# Tuning a nanobody against cysteine dioxygenase

The starting design is a 123-residue nanobody that sits against a helix and neighbouring strands of cysteine dioxygenase from Actinomycetes. Every structure and every effect on binding described here is a computed prediction, not a measurement.

Target sequence: MSAPVRASRPARPSASRTATVHARPVAAPTPYDLQDLQELTREIAADVRAGRHGVVVDPDRRWYRLLRSDGLVDVWLISWATEQIAELHDHAGSIGALTVVSGTLTERRWGGPAGLRTRTLRHGRGAAFPLGHVHDVANTADEAAVSVHAYSPPLSAMSYYEVEDVPATAGHQRLRRSRTELVQPGQGVG

Starting nanobody: QLQLVESGGGLVQAGGSLRLSCTASGFFFTMGWFRQGPGKEREFVASISSSDGSTNYADSVKGRFTISRDNAKNTLYLQMNSLKSEDTAVYYCAASSAYGPGPLRDRSLVDYWGKGTRVTVSS

In silico complex, binder last:
């Protein structure tokens, strides 16, 4: 449920004037840092590769399952059929990390006025998300992907964004917040 | 503002040694070095992961270059020994929030680049 976004839509950014894009949440207390979260997602990714967690690939919507929830961290297992996407979003007051178990995911992350910057995360790789990280994640390959995501504190909301050209400054882009969704345990696609 | 500042470049004779440094203003999971020689594309040299300490090298520098990282000083190093004229290039520090084994060979993984430091190896 958390981090999951309905399939099939593109687009994303981050910028030096992010205060106008979204209200930055006050950093919530968490005992986990980004290194802790990357270690956790890598450990659980190894469990998934070893067959300790079942995975379903649903062609109609991004499939996910909550593996751990203890008030301090939530850990999600997510599968991605081809072309499925988590649209351009942030993680509100949470930091996070993902590790790719199998397949390949494409991340576009907001890098400032020059816009979105694309990278490919192949199996065994992952990425960390500090506060204020804005990105989308998609399976742009021709095989299914599986990933493990952790958020601390547990993800409570996600804001979604559109990228816009700045009319007065050629080549510059900005983020526009389009909506904010609350995230609740057990709730379906938001 | 996150910044990467390289130092240590210069002119050195073939067979000599040079040590490059890169100071980062923030934490990154993976850091590395790329270089761009005259008339060439920017190419991977070496990377080091903070997640497991693993290092990776381009074949052309393996055995001659050593990458290391001092997390307390937030500084990345490249010790270059047995330098050849082919090592002449601008060397760029690179940093990424991506982690995992294998080289930082795919430059699309890089979040930040330094300005570069020039190394010239004379014969």
């Amino acid at each position: 449920m958390s981090a999951p976004v309905r399939a099939s839509r593109p687009a994303r950014p981050s910028a030096s004037r992010t205060a106008t894009v979204h209200a930055r949440p006050v950093a919530a207390p968490t005992p986990y840092d980004l290194q802790d979260l990357q270690e956790l997602t890598r450990e659980i990714a190894a469990d998934v590769r070893a067959g300790r967690h079942g995975v379903v690939v649903d062609p109609d919507r991004r499939w996910y399952r909550l593996l751990r929830s203890d008030g301090l961290v939530d850990v999600w297992l997510i599968s991605w059929a081809t072309e499925q996407i988590a649209e351009l979003h942030d993680h509100a007051g949470s930091i996070g990390a993902l590790t790719v178990v199998s397949g390949t995911l494409t991340e576009r992350r907001w890098g400032g006025p020059a816009g979105l910057r694309t990278r490919t995360l192949r199996h065994g790789r992952g990425a960390a998300f500090p506060l204020g990280h804005v990105h989308d994640v998609a399976n742009t390959a021709d095989e299914a992907a599986v990933s493990v995501h952790a958020y601390s504190p547990p993800l409570s909301a996600m804001s979604y964004y559109e990228v816009e050209d700045v009319p007065a400054t050629a080549g510059h882009q900005r983020l526009r917040r389009s909506r904010t969704e609350l995230v609740q345990p057990g709730q379906g696609v938001g | 503002q996150l910044q990467l500042v390289e130092s240590g470049g210069g002119l050195v004779q073939a067979g000599g040694s040079l040590r490059l440094s890169c100071t980062a203003s923030g934490f990154f999971f993976t850091m590395g070095w790329f270089r761009q020689g005259p008339g060439k594309e920017r190419e991977f040299v070496a990377s080091i992961s903070s997640s497991d300490g693993s290092t990776n090298y381009a074949d052309s520098v393996k055995g001659r270059f050593t990458i290391s990282r001092d997390n307390a000083k937030n500084t990345l190093y490249l010790q270059m020994n047995s330098l050849k004229s082919e090592d002449t290039a601008v060397y760029y520090c690179a940093a990424s929030s991506a982690y995992g084994p294998g080289p930082l060979r795919d430059r699309s993984l890089v979040d930040y680049w330094g300005k570069g430091t020039r190394v010239t190896v004379s014969s």

Numbering is sequential along each chain rather than following an antibody scheme, and residues belong to the binder unless marked as the target's.

The nanobody's third binding loop makes most of the contacts. Y99 lies between target Q38 and R42 on the helix and target G126, A127 and A128 on a strand. It hydrogen-bonds to target T41, T99 and the L98 backbone. The backbones of S97 and Y99 pair with target A128 and G126, respectively, while F29 rests against the helix.

Farther along, the loop meets a cluster of arginines. L109 leans on target R119 and R125, the V110 backbone hydrogen-bonds to target R109 and R117, and D111 forms salt bridges with target R109 and R119. This design is the first lead, and each candidate is built on and compared with the current lead.

## 1. Y99S+S108K

How would Y99S+S108K change the interaction with the target? It is predicted to weaken it greatly, leaving no reliable pose. Serine probably cannot fill the space of the Y99 ring, and lysine brings positive charge near target R109 and R119. Either mutation could be responsible, and neither is kept.

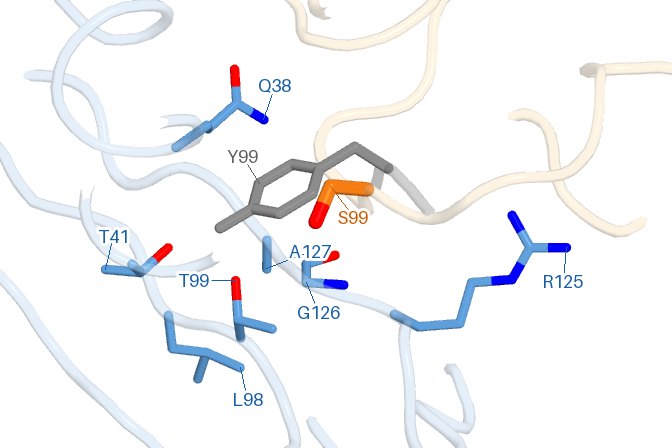
Y99S near target Q38, T41 and T99, with the old side chain gray, the new one orange and target residues blue. Only one of the repeated predictions is pictured each time, with dashes for its possible hydrogen bonds; the text follows the consensus of the predictions, so the two can differ.

## 2. S50R+Y99F+G102A

Is S50R+Y99F+G102A enhancing, neutral or detrimental for affinity? Strongly detrimental in the prediction, with the binder's placement uncertain. Phenylalanine keeps the ring of Y99 but lacks its hydrogen-bonding hydroxyl. That need not be the cause: although S50 has no stable contact and G102 only grazes target R125, their replacements could disturb the loop.

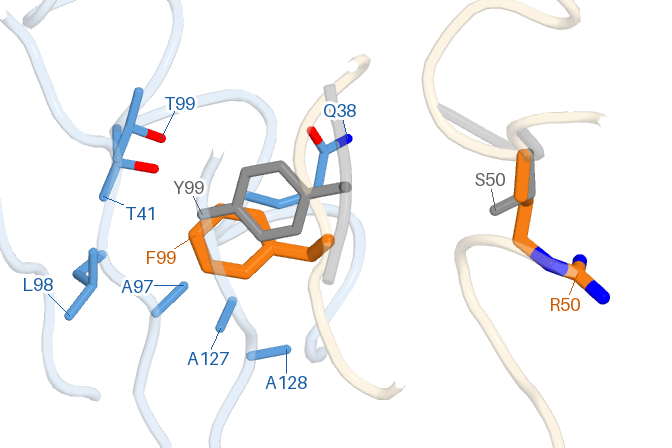
Y99F+S50R overlaid on the lead's pose, with target T41, L98 and T99.

## 3. F27Y+L109Q+V110Y

Suppose F27Y+L109Q+V110Y were present: would the nanobody become a poorer binder? Yes, a far poorer one is predicted, with no settled pose. F27 only brushes target Q35, so the other sites seem likelier causes. Glutamine may lose the packing of L109 against target R119 and R125, and a bulky tyrosine at 110 may displace the hydrogen-bonded backbone.

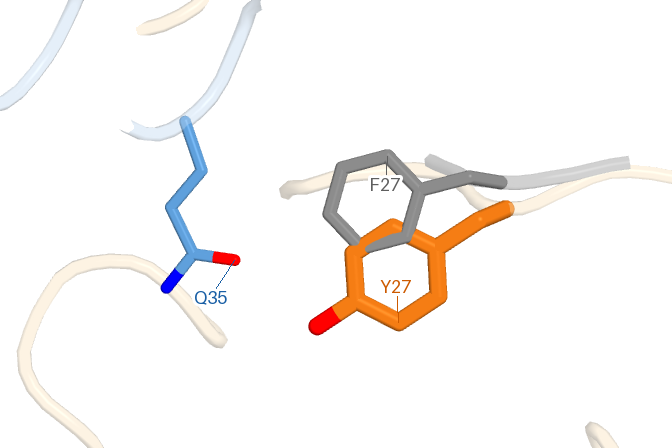
F27Y overlaid on the lead's pose, beside target Q35.

## 4. G102E+D111W

Does G102E+D111W retain, exceed or fall short of the current lead's binding? It is computed to fall far short and cannot be placed reliably. Tryptophan cannot replace the salt bridges from D111 to target R109 and R119, a plausible cause, though losing the flexible G102 may also matter.

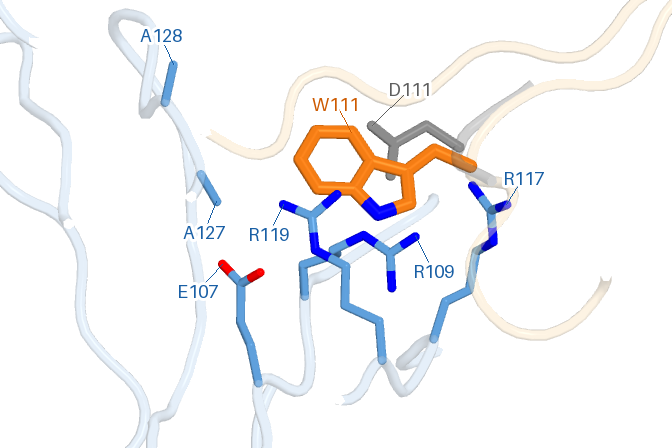
D111W overlaid on the lead's pose, among target R109, R117 and R119.

## 5. Y99K+G100D

Can I order Y99K+G100D without worrying about losing binding? No, predicted binding drops sharply, and no clear pose emerges. Lysine puts a flexible, charged chain where a flat ring packs. Aspartate may also restrict the turn at G100, which skims target G124 and R125.

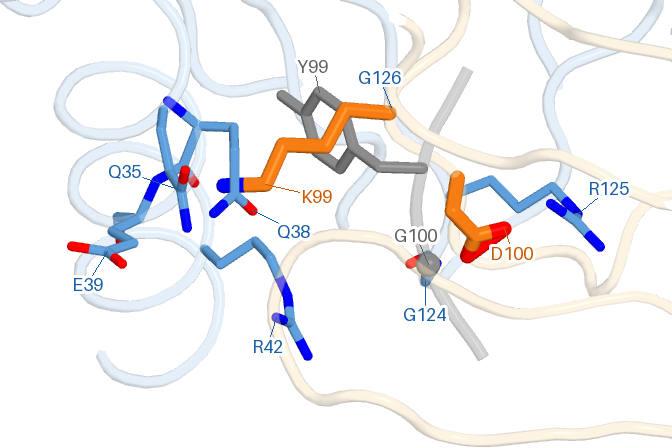
Y99K+G100D overlaid on the lead's pose, near target Q38, R42 and R125.

## 6. Y99S+S108K+L109V

What does Y99S+S108K+L109V do to affinity? Modelled affinity decreases steeply, and the pose is unresolved. Shortening L109, which rests on target R119 and R125, does not rescue the two mutations from candidate 1. The starting design remains the current lead.

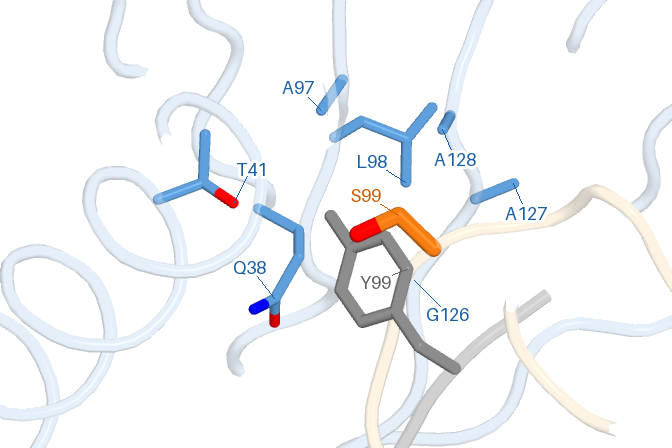
Y99S overlaid on the lead's pose, near target Q38, T41 and A127.

## 7. S97L+Y99W+G102S

How would S97L+Y99W+G102S change the interaction? It is predicted to strengthen it, and this candidate becomes the current lead.

L97 gives up serine's hydrogen bond to target R119, keeps its backbone pairing with target A128 and gains a nonpolar contact with target P130. W99 preserves tyrosine's packing and backbone pairing but loses the hydrogen bonds to target T41, L98 and T99, so these appear dispensable here. S102, like glycine, only grazes target R125.

Elsewhere, D106 gains a salt bridge with target R125, and S108 settles against target R119. Larger nonpolar surfaces may outweigh the lost bonds, but no single mutation can be credited.

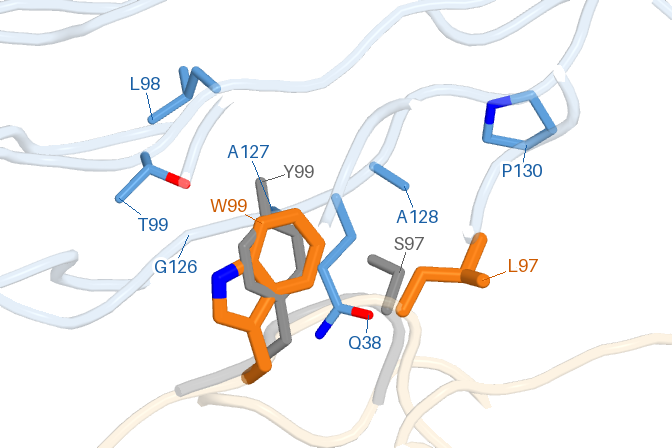
Y99W+S97L with target Q38, A128 and P130.

## 8. R107L+S108E

Is R107L+S108E enhancing, neutral or detrimental? Enhancing, by the prediction, and both mutations carry forward. E108 keeps serine's backbone hydrogen bond to target R109 and its packing against target R119, and adds hydrogen bonds to the side chain and backbone of target T120.

Position 107 makes no stable contact before or after. Both mutations make the loop more negative, however, which plausibly suits this arginine-rich surface.

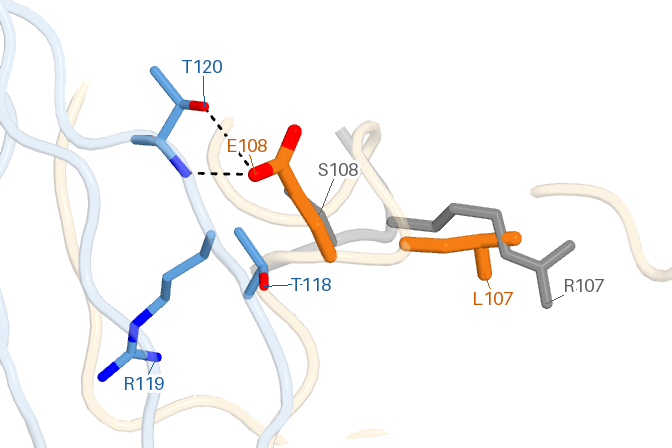
S108E+R107L with target T118, R119 and T120.

## 9. L97T+W99L+E108R

With L97T+W99L+E108R present, would this be a poorer binder? Yes, a much poorer one is expected, with no dependable pose. Threonine offers target P130 less nonpolar surface, leucine lacks the broad ring of W99, and arginine reverses the charge beside target R119. Any of these could contribute.

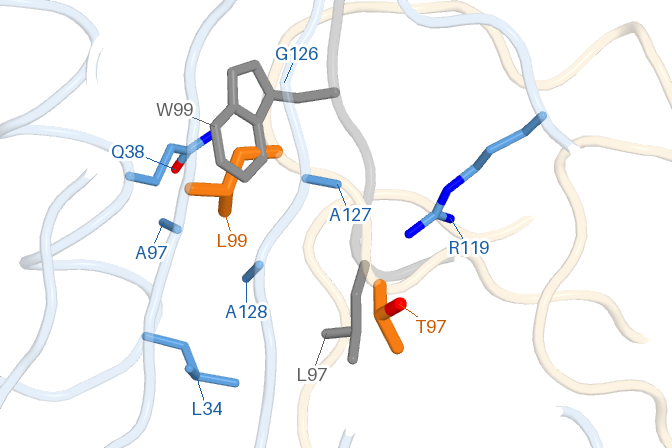
W99L+L97T overlaid on the lead's pose, near target L34, Q38 and A128.

## 10. W99G+E108K+D111W

Does W99G+E108K+D111W match, exceed or fall short of the current lead? Its predicted binding falls far short, and its placement is uncertain. Glycine removes the ring between helix and strand, while the other mutations strip two acidic groups from beside the target's arginines. Both parts of the interface probably suffer.

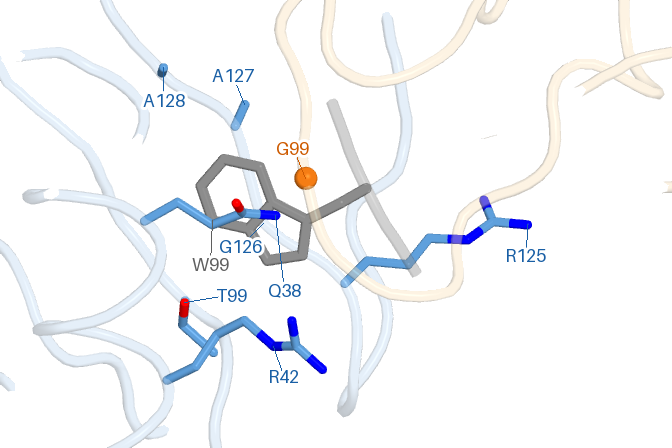
W99G overlaid on the lead's pose, with target Q38, R42 and A127.

## 11. A98S+W99V+E108K

Can I order A98S+W99V+E108K and count on keeping binding? No, it is expected to drop heavily, and no convincing pose appears. Valine is probably too short to reproduce the packing of W99, and target R109 and R119 may repel lysine. A98 makes only light contact, so serine's part is unclear.

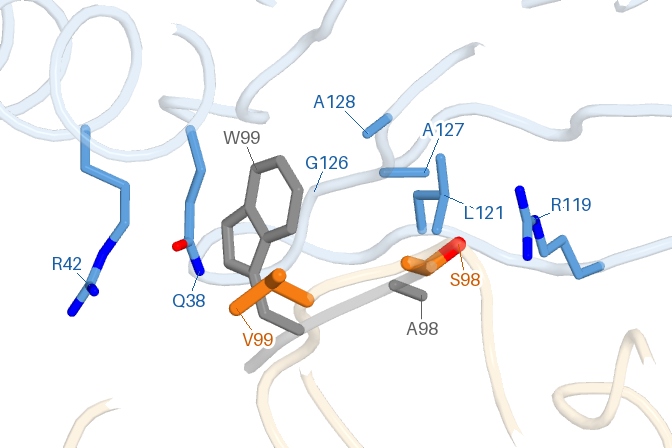
W99V+A98S overlaid on the lead's pose, near target Q38, R119 and A127.

## 12. S96I+L97W+A98L

How does S96I+L97W+A98L affect affinity? Computed affinity decreases greatly, with no trustworthy pose. S96 and A98 only brush the target, but they flank L97, whose backbone pairs with target A128. Enlarging all three side chains may prevent that close approach.

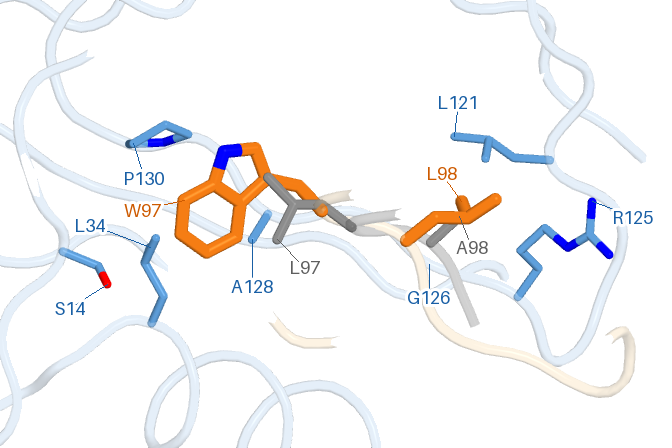
L97W+A98L with target L34, L121 and P130.

## 13. W99T+P101N+D111N

How would W99T+P101N+D111N alter the interaction? It is predicted to weaken it severely, leaving the pose undefined. Threonine removes the ring at 99, and asparagine keeps roughly the shape of D111 without the charge for salt bridges. Replacing P101, whose backbone hydrogen-bonds to target R125, may add to the loss.

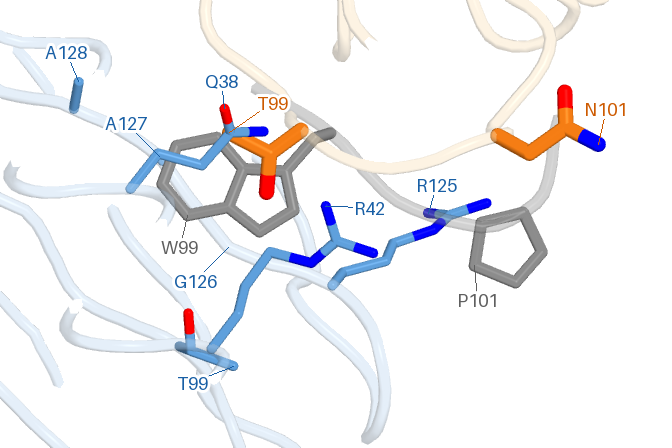
W99T+P101N overlaid on the lead's pose, near target Q38, R42 and R125.

## 14. L107Q+D111G

Would you class L107Q+D111G as enhancing, neutral or detrimental? It is modelled as highly detrimental, with no secure placement. L107 has no lasting target contact, so losing the salt bridges from D111 to target R109 and R119 is the likelier cause, although the mutations are not tested separately.

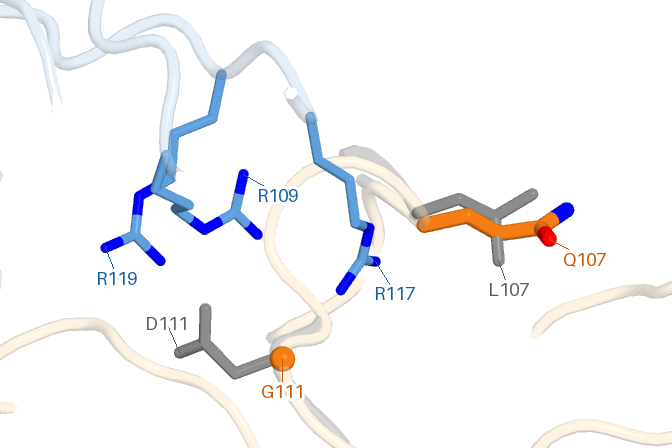
D111G+L107Q overlaid on the lead's pose, with target R109, R117 and R119.

## 15. A98V+V110R

Suppose the current lead carried A98V+V110R: would it bind more poorly? Yes, far more poorly in the prediction, despite new contacts. V98 packs against target R119 and L121, and P101 now meets target G124. However, R110 loses valine's backbone hydrogen bonds to target R109 and R117, perhaps through charge repulsion. The added packing does not appear to compensate.

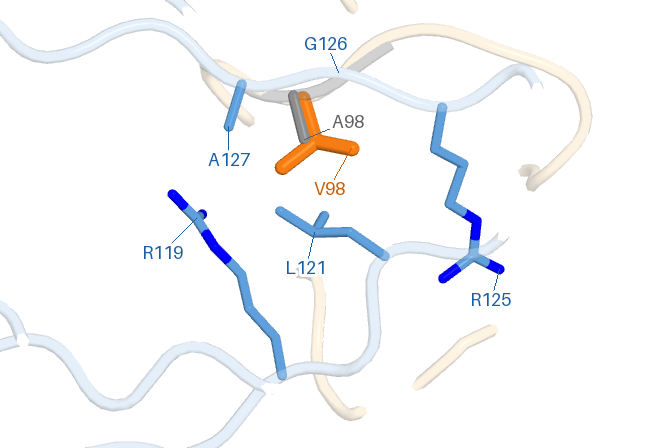
A98V with target R119, L121 and A127.

## 16. A98F+E108Q+D111Q

Does A98F+E108Q+D111Q retain, exceed or fall short of the current lead's binding? It is predicted to fall far short, without a reliable pose. The glutamines can still hydrogen-bond but offer the target's arginines no negative charge, and phenylalanine may crowd position 98. Candidate 8 remains the current lead.

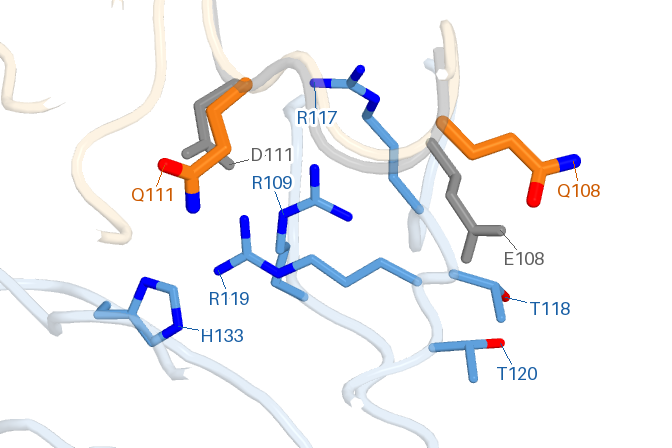
E108Q+D111Q overlaid on the lead's pose, near target R109, R119 and T120.

## 17. S50V+P101G

Can I order S50V+P101G without fear of losing binding? Yes, binding is predicted to improve, and both mutations are kept. Position 50 has no stable target contact either way, and G101 loses proline's backbone hydrogen bond to target R125, so the local contacts do not explain the gain.

Elsewhere, F27 now packs against target L34, and W99 gains a hydrogen bond to target T99. A more flexible loop may seat better, though V50 could also contribute.

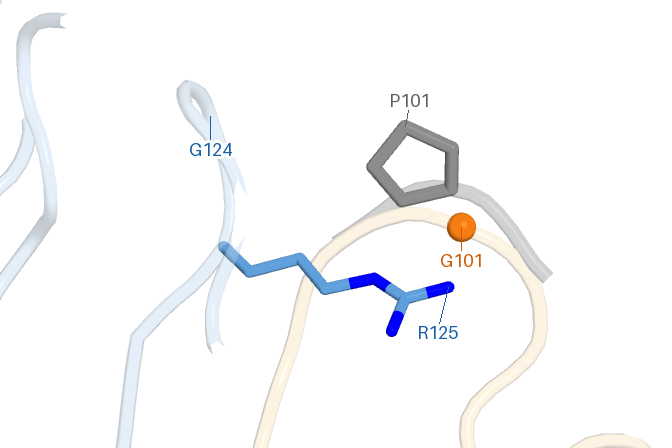
P101G beside target G124 and R125.

## What this target wants from a binder

Candidate 17 is the best design overall and is predicted to bind far better than the start, with a confidently modelled interface. It carries S50V+S97L+Y99W+P101G+G102S+R107L+S108E.

Final nanobody: QLQLVESGGGLVQAGGSLRLSCTASGFFFTMGWFRQGPGKEREFVASISVSDGSTNYADSVKGRFTISRDNAKNTLYLQMNSLKSEDTAVYYCAASLAWGGSPLRDLELVDYWGKGTRVTVSS

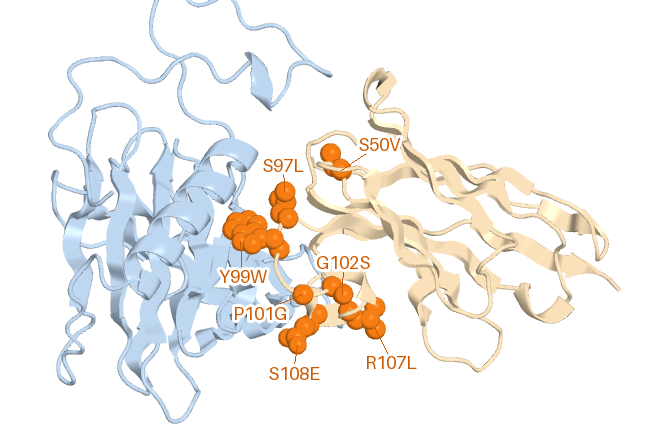
The final complex, with the target pale blue, the binder pale orange and side chains that differ from the start as orange spheres.

Where the target's helix meets its strands, the predictions favor a large aromatic residue with a hydrogen-bond donor at binder position 99: tyrosine or, in the best design, tryptophan. F27, F29 and L97 add nonpolar packing around target L34, with L97 also reaching target P130. The backbones at 97 and 99 stay paired with the target strand.

Against the arginines, the predictions favor acidic side chains: D111 for target R109 and R119, D106 for target R125, and E108 beside target R119 and T120. L109 supplies nonpolar packing, and V110 offers its backbone to target R109 and R117.

The predictions disfavor candidates with a nonaromatic residue at 99, an uncharged one at 111, positive charge at 108 or 110, or added bulk at 98. Because every candidate combines mutations, these preferences are inferred from recurring patterns rather than shown one position at a time.